# Side-chain swaps in a minibinder for a Bacteroidota dioxygenase

The starting design is a helical minibinder of 76 residues, modelled against a patch made mostly of loops and strands on an Fe2+-dependent dioxygenase from Bacteroidota. Nothing here is measured: every structure and outcome is a computed prediction.

Target sequence: MQQLPSSLLVLPSVLSEAALSEIDVLLPQIPFEDGKNTASGAAREVKHNQQASRTPNAAKQRVQEIVFAALAQHPVVKMAFMPKAILPPVISRYSNGNTYGWHTDSPIMSDGGQTIRVDLSATLFLSQPETYTGGELVIHTPTGFVPFKGKKGDVVIYPTTRLHCVNPVTEGERVAAVTWMQSFIKDTGQRELIFQLKSVEESVGSRDPLSTEHLLLQQVYANLVRMWSEV

Starting design: FEYIDELFKKYPDLSVPQIYDRAYDRFYEENKDSPDFKKLLKEFFKEFRRQFKKYRGGKGMTPEEKQFDAFLKSLM

Binder helix 2 sets P17 and D21 against target W102, while its Y24, D25 and Y28 hydrogen-bond to the target's G97 backbone, H48 and N98, respectively. On helix 3, K38 forms a salt bridge with target E171. Helix 4 lies along the target's strands, with Q67 and F68 against target F145, and F71 against target V138 and N167.

Each trial makes one swap in the baseline, meaning the best binder design so far.

## Trial 1: F71->Y

With F71->Y in the binder, the target is predicted to find it a far tighter partner. The phenylalanine on helix 4 rests against target V138 and N167. Tyrosine keeps V138, reaches target W102 and F145, and hydrogen-bonds to N167, while binder K38 gains target T170. The site seems to suit a nonpolar body with a polar tip. Y71 enters the baseline.

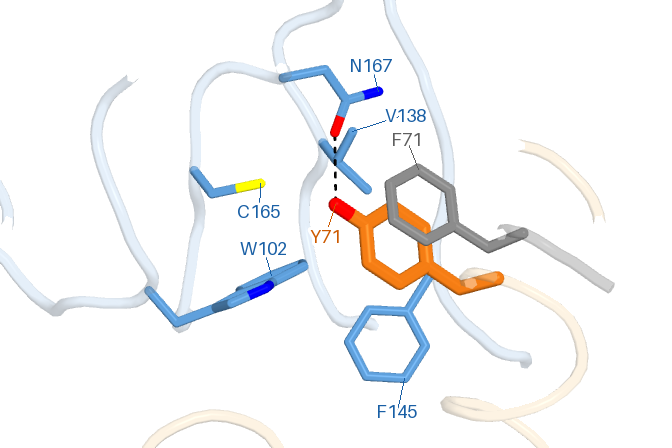
F71->Y, with the old side chain in gray, the new one in orange, and target W102, V138, F145 and N167 in blue. These views use one predicted model apiece and draw its polar contacts as dashes; the text follows the consensus of the predictions, so the two can differ.

## Trial 2: Y71->L

The Y71->L variant is predicted to bind less tightly than the baseline. Leucine touches target F145 and P147 but gives up W102, V138 and the hydrogen bond to N167, probably because it is shorter and has no hydroxyl. Binder P17, Y28 and F37 gain contacts, but K38 loses its own, including the salt bridge. Y71 stays.

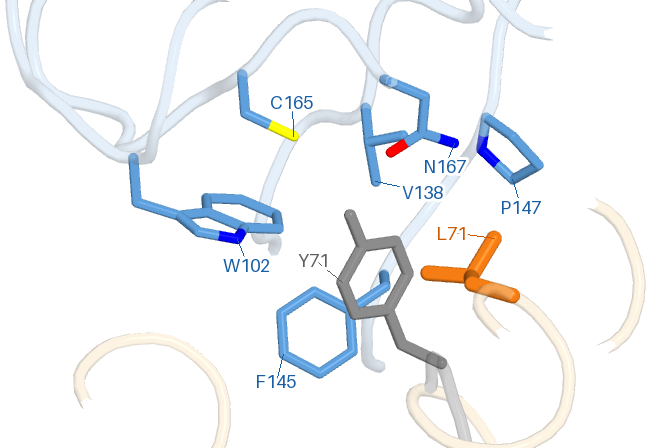
Y71->L among target W102, V138, F145, P147 and N167.

## Trial 3: Y71->N

Modelled with Y71->N, the binder falls far short of the baseline. It cannot be placed reliably on the target, so its new contacts are unknown. Asparagine can form hydrogen bonds, but is probably too small and polar to cover target W102, V138 and F145 as tyrosine does. The swap is dropped.

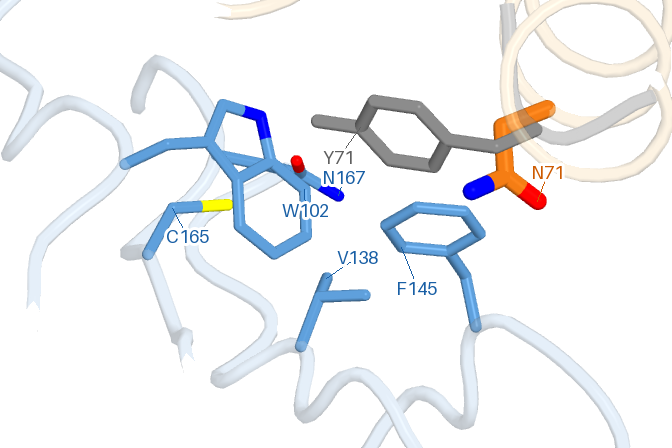
Y71->N laid onto the earlier design's pose, with target W102, V138, F145 and N167.

## Trial 4: D21->Q

Building in D21->Q is expected to give the target a far looser partner. On helix 2, glutamine keeps the aspartate's contacts with target V46, G101 and W102, including the hydrogen bond to the W102 backbone. Binder P17 loses target W102, while binder Y28 gains target H48. The extra methylene may nudge the helix away, though the contacts hardly explain so large a loss. The baseline keeps D21.

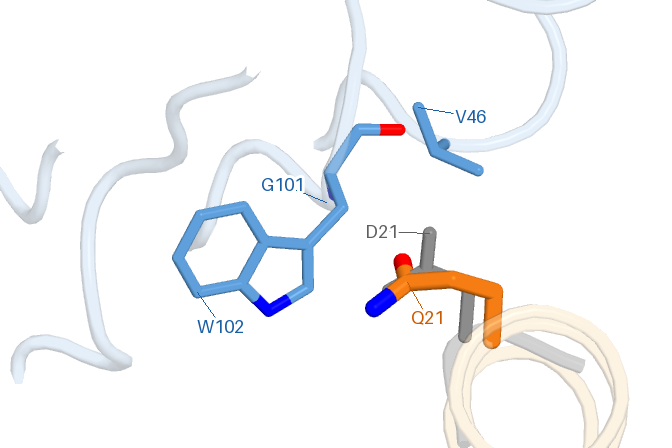
D21->Q beside target V46, G101 and W102.

## Trial 5: Y71->E

The complex carrying Y71->E is computed to be much weaker than the baseline's. No dependable binding arrangement emerges. In tyrosine's place, glutamate would bring a charge against target W102, V138 and F145, which presumably offer little to repay stripping away its water. Y71 is retained.

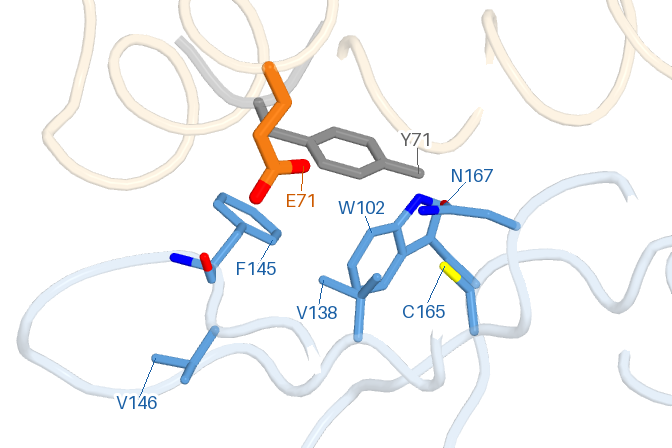
Y71->E overlaid on the earlier design's pose, with target W102, V138, F145 and N167.

## Trial 6: L41->Q

With L41->Q, the binder is predicted to underperform the baseline by a wide margin. This helix 3 leucine only grazes target T170, and glutamine sits just as lightly against target P168 and T170. Binder K38 loses T170, and binder Y28 gains target H48. These small shifts leave the result largely unexplained, although leucine may help the binder's own helices fit together. L41 stays.

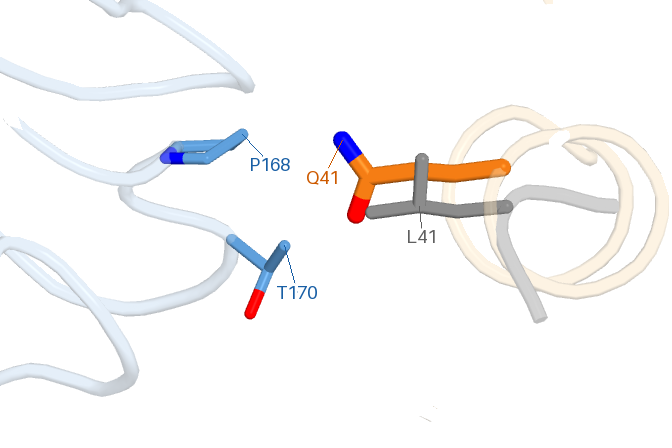
L41->Q near target P168 and T170.

## Trial 7: D21->L

If the binder takes D21->L, the target is predicted to hold it far more loosely. Its position on the target becomes uncertain. Leucine branches at the same point as aspartate but has no polar side-chain atoms, so losing the hydrogen bond to the target's W102 backbone is a likely cause. The swap is set aside.

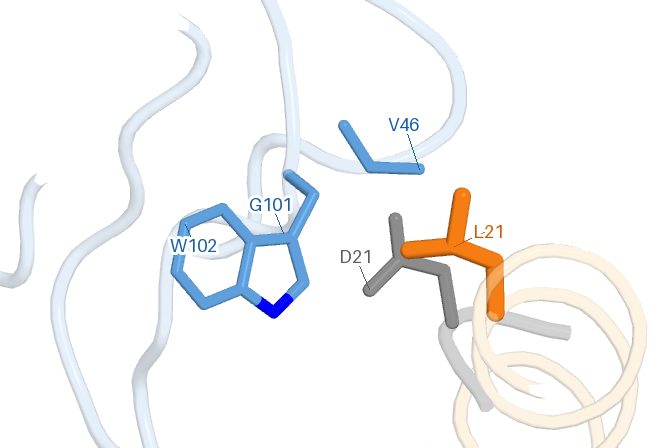
D21->L with target V46, G101 and W102.

## Trial 8: Y20->F

Predicted binding for the Y20->F variant is far weaker than for the baseline. Y20, on helix 2, makes only glancing contact with target W102 and P168, yet removing its hydroxyl leaves no trustworthy model of the complex. The contacts do not explain this, and it shows the risk of judging a residue by how much target it touches. Y20 is kept.

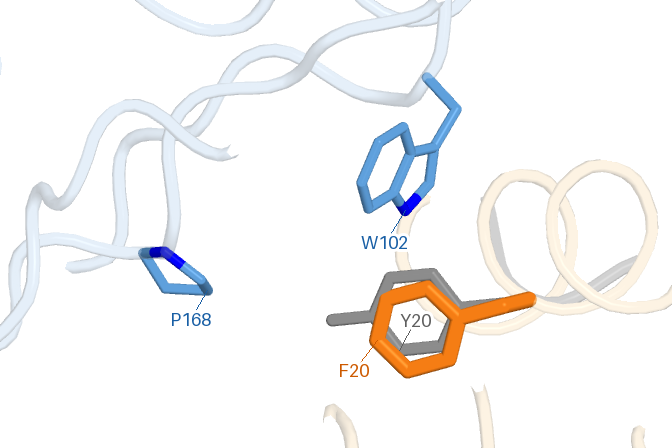
Y20->F near target W102 and P168.

## Trial 9: Q67->I

Modelled with Q67->I, the binder underperforms the baseline. The glutamine on helix 4 hydrogen-bonds to target H140 and the P142 backbone, and lies against G144 and F145. Isoleucine keeps only G144 and F145. The cost may come from its branch close to the backbone, which could fit this spot awkwardly. Q67 remains.

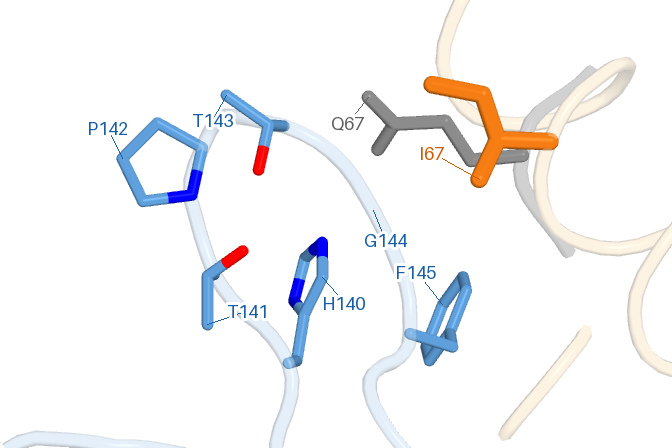
Q67->I alongside target H140 through F145.

## Trial 10: D21->F

Introducing D21->F is expected to make the binder a much looser partner for the target. The variant has no reliable placement. A phenyl ring cannot replace aspartate's hydrogen bond to the target's W102 backbone, and it may also crowd target V46 and G101. The baseline is unchanged.

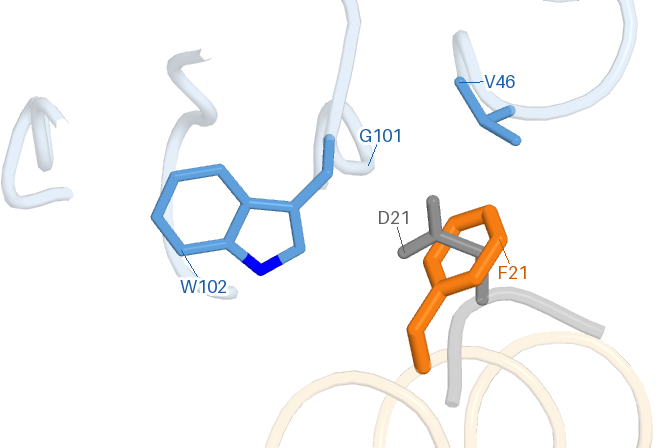
D21->F next to target V46, G101 and W102.

## Trial 11: Q67->Y

The Q67->Y complex is predicted to hold together far less tightly than the baseline's. Tyrosine lies against target T143, G144 and F145, without glutamine's hydrogen bonds to H140 and P142. Its long, rigid side chain may be hard to accommodate beside this target loop, even though it adds a neighbour in T143. The swap is dropped.

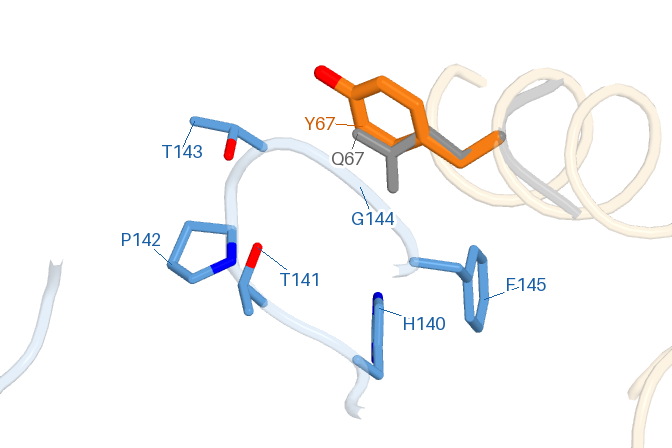
Q67->Y beside target H140 through F145.

## Trial 12: Y71->Q

With Y71->Q, the binder's computed performance is far below the baseline's. The model is too uncertain to supply new contacts. Glutamine could in principle hydrogen-bond to target N167, but like asparagine and glutamate it probably offers too little nonpolar surface to target W102, V138 and F145. Y71 stays.

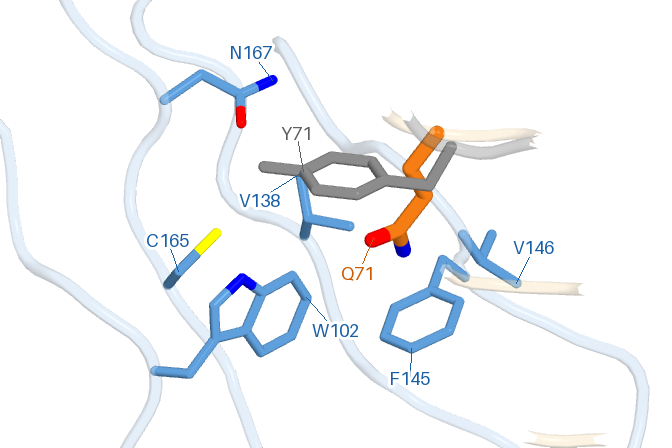
Y71->Q laid onto the earlier design's pose, with target W102, V138, F145 and N167.

## Trial 13: F68->S

Given F68->S, the target is predicted to find the binder a far looser partner. F68, on helix 4, nestles against target W102 and F145, the same rings that binder Y71 meets. With serine, no convincing complex emerges, plausibly because a small polar group leaves a gap in this aromatic cluster. F68 is retained.

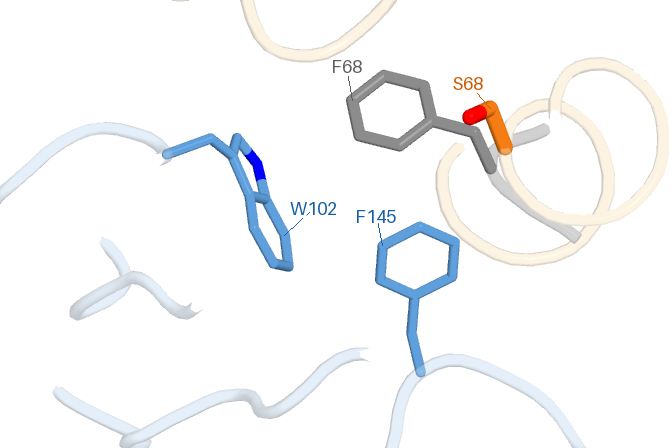
F68->S overlaid on the earlier design's pose, with target W102 and F145.

## Trial 14: Y24->E

The Y24->E variant is computed to bind much less tightly than the baseline. Y24, on helix 2, leans on target T99 and P168 and hydrogen-bonds to the target's G97 backbone. The variant cannot be positioned with any certainty. Glutamate lacks both the flat ring and the hydrogen-bond donor, and either loss could matter. Y24 remains.

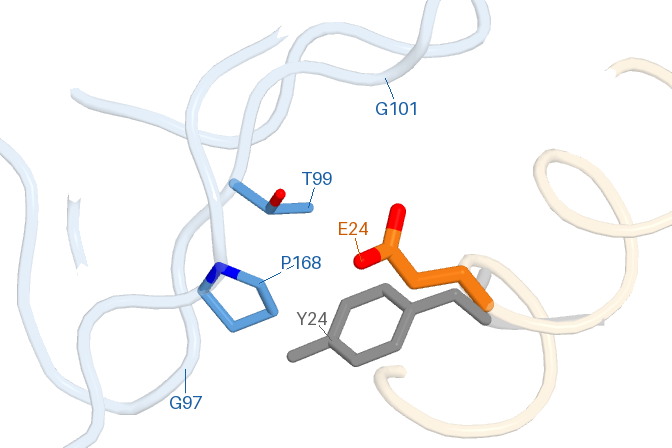
Y24->E laid onto the earlier design's pose, with target G97, T99, G101 and P168.

## Trial 15: Q67->A

Modelled with Q67->A, the binder performs about like the baseline. Alanine touches only target F145, giving up G144 and the hydrogen bonds to H140 and P142. Those bonds therefore seem to add little overall, or alanine's strong helix preference offsets their loss. This points to shape or bulk as the trouble with isoleucine and tyrosine. The baseline keeps Q67.

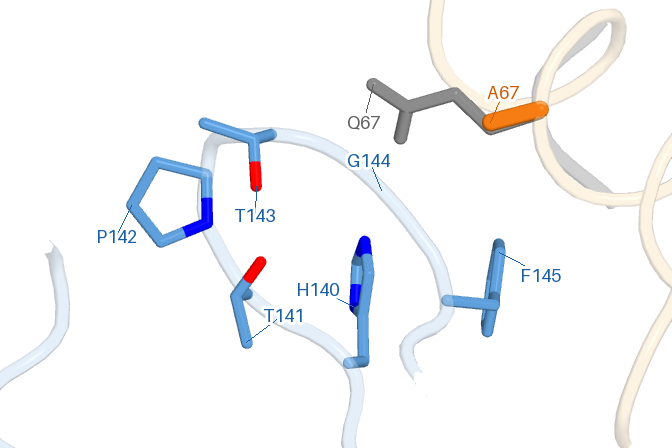
Q67->A with target H140 through F145.

## Trial 16: D21->N

With D21->N built in, the target is predicted to find the binder a tighter partner. Asparagine keeps target V46, G101 and W102, along with the backbone hydrogen bond. Along helix 2, binder P17, Y20 and Y28 gain contact with target L163, W102 and H48, respectively.

Asparagine removes the charge and adds a hydrogen-bond donor while preserving aspartate's length. Since glutamine carries the same amide and fares far worse, the benefit seems to depend on that short reach. N21 joins Y71 in the baseline.

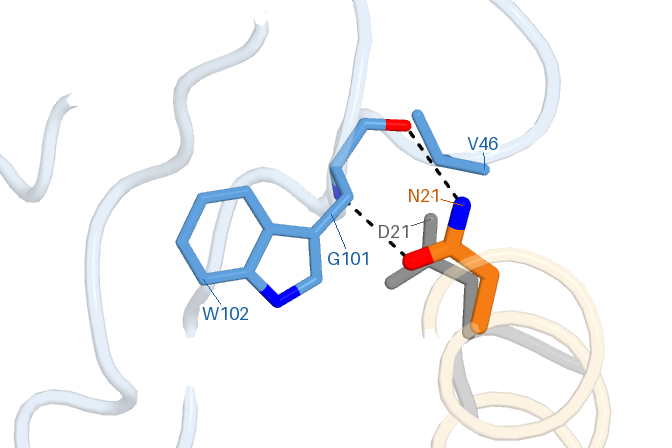
D21->N beside target V46, G101 and W102.

## Trial 17: K38->R

The K38->R complex is expected to be about as tight as the baseline's. From helix 3, both side chains touch target T170 and E171 and form the salt bridge with E171, which suggests that either positive group serves. Binder Y28 loses target H48 at no evident cost. K38 stays.

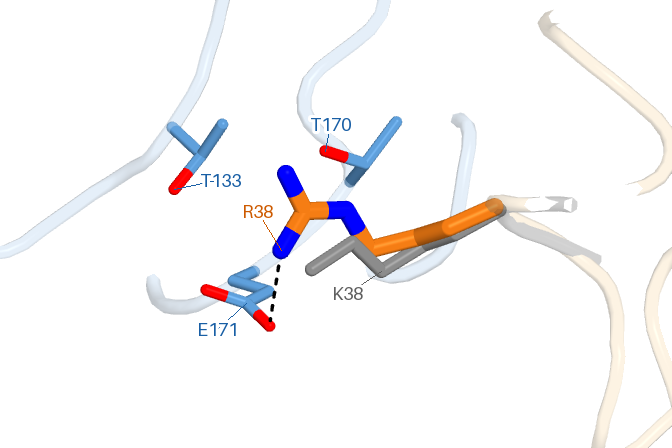
K38->R near target T133, T170 and E171.

## Trial 18: Q67->H

With Q67->H, the binder is predicted to perform much like the baseline. Histidine loses glutamine's hydrogen bonds and rests against target T143, G144 and F145. Tyrosine touches the same residues and fares far worse, so contacts alone do not separate them, though histidine's smaller ring may fit more easily. Q67 is kept.

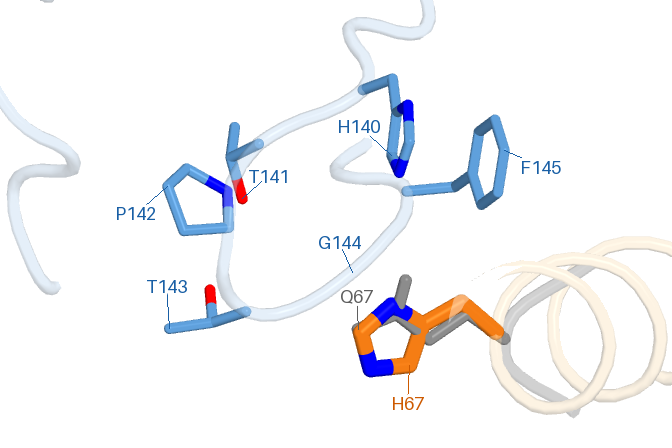
Q67->H alongside target H140 through F145.

## The final design

The best design in the series carries F71->Y and D21->N, and is predicted to bind far better than the starting design, with a confidently modelled interface.

Final sequence: FEYIDELFKKYPDLSVPQIYNRAYDRFYEENKDSPDFKKLLKEFFKEFRRQFKKYRGGKGMTPEEKQFDAYLKSLM

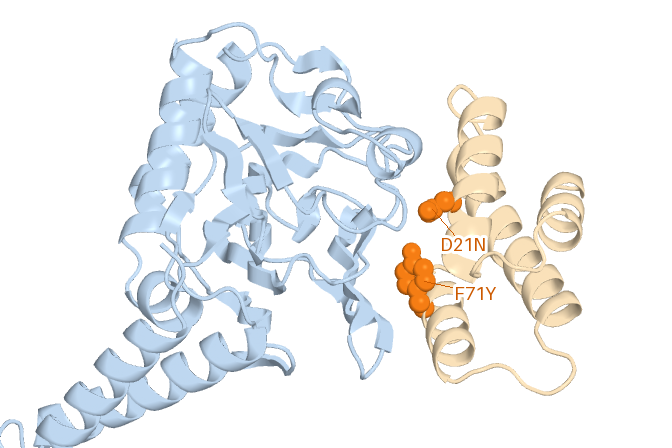
The whole final complex, with the target in pale blue, the binder in pale orange, and the changed binder side chains N21 and Y71 as orange spheres.

## What this target wants from a binder

The predictions favor an interface carried by binder helices 2 and 4, which meet around target W102. On helix 4, they favor tyrosine at 71, covering target W102, V138 and F145 while hydrogen-bonding to N167, with F68 completing the aromatic cluster. Phenylalanine and leucine at 71 fall short of tyrosine. Asparagine, glutamine or glutamate there, or serine at 68, carries a large predicted cost.

On helix 2, the favored side chain at 21 is short, polar and able to hydrogen-bond to the target's W102 backbone, with asparagine ahead of aspartate. Longer or nonpolar replacements fare much worse. The predictions also favor keeping binder Y24, as well as Y20 and L41, whose importance is easy to miss from their contacts, although each is tested against only one alternative.

There is more freedom at binder position 38, where lysine or arginine can pair with target E171. At position 67, glutamine, alanine and histidine are predicted to serve about equally, while isoleucine and especially tyrosine are best avoided.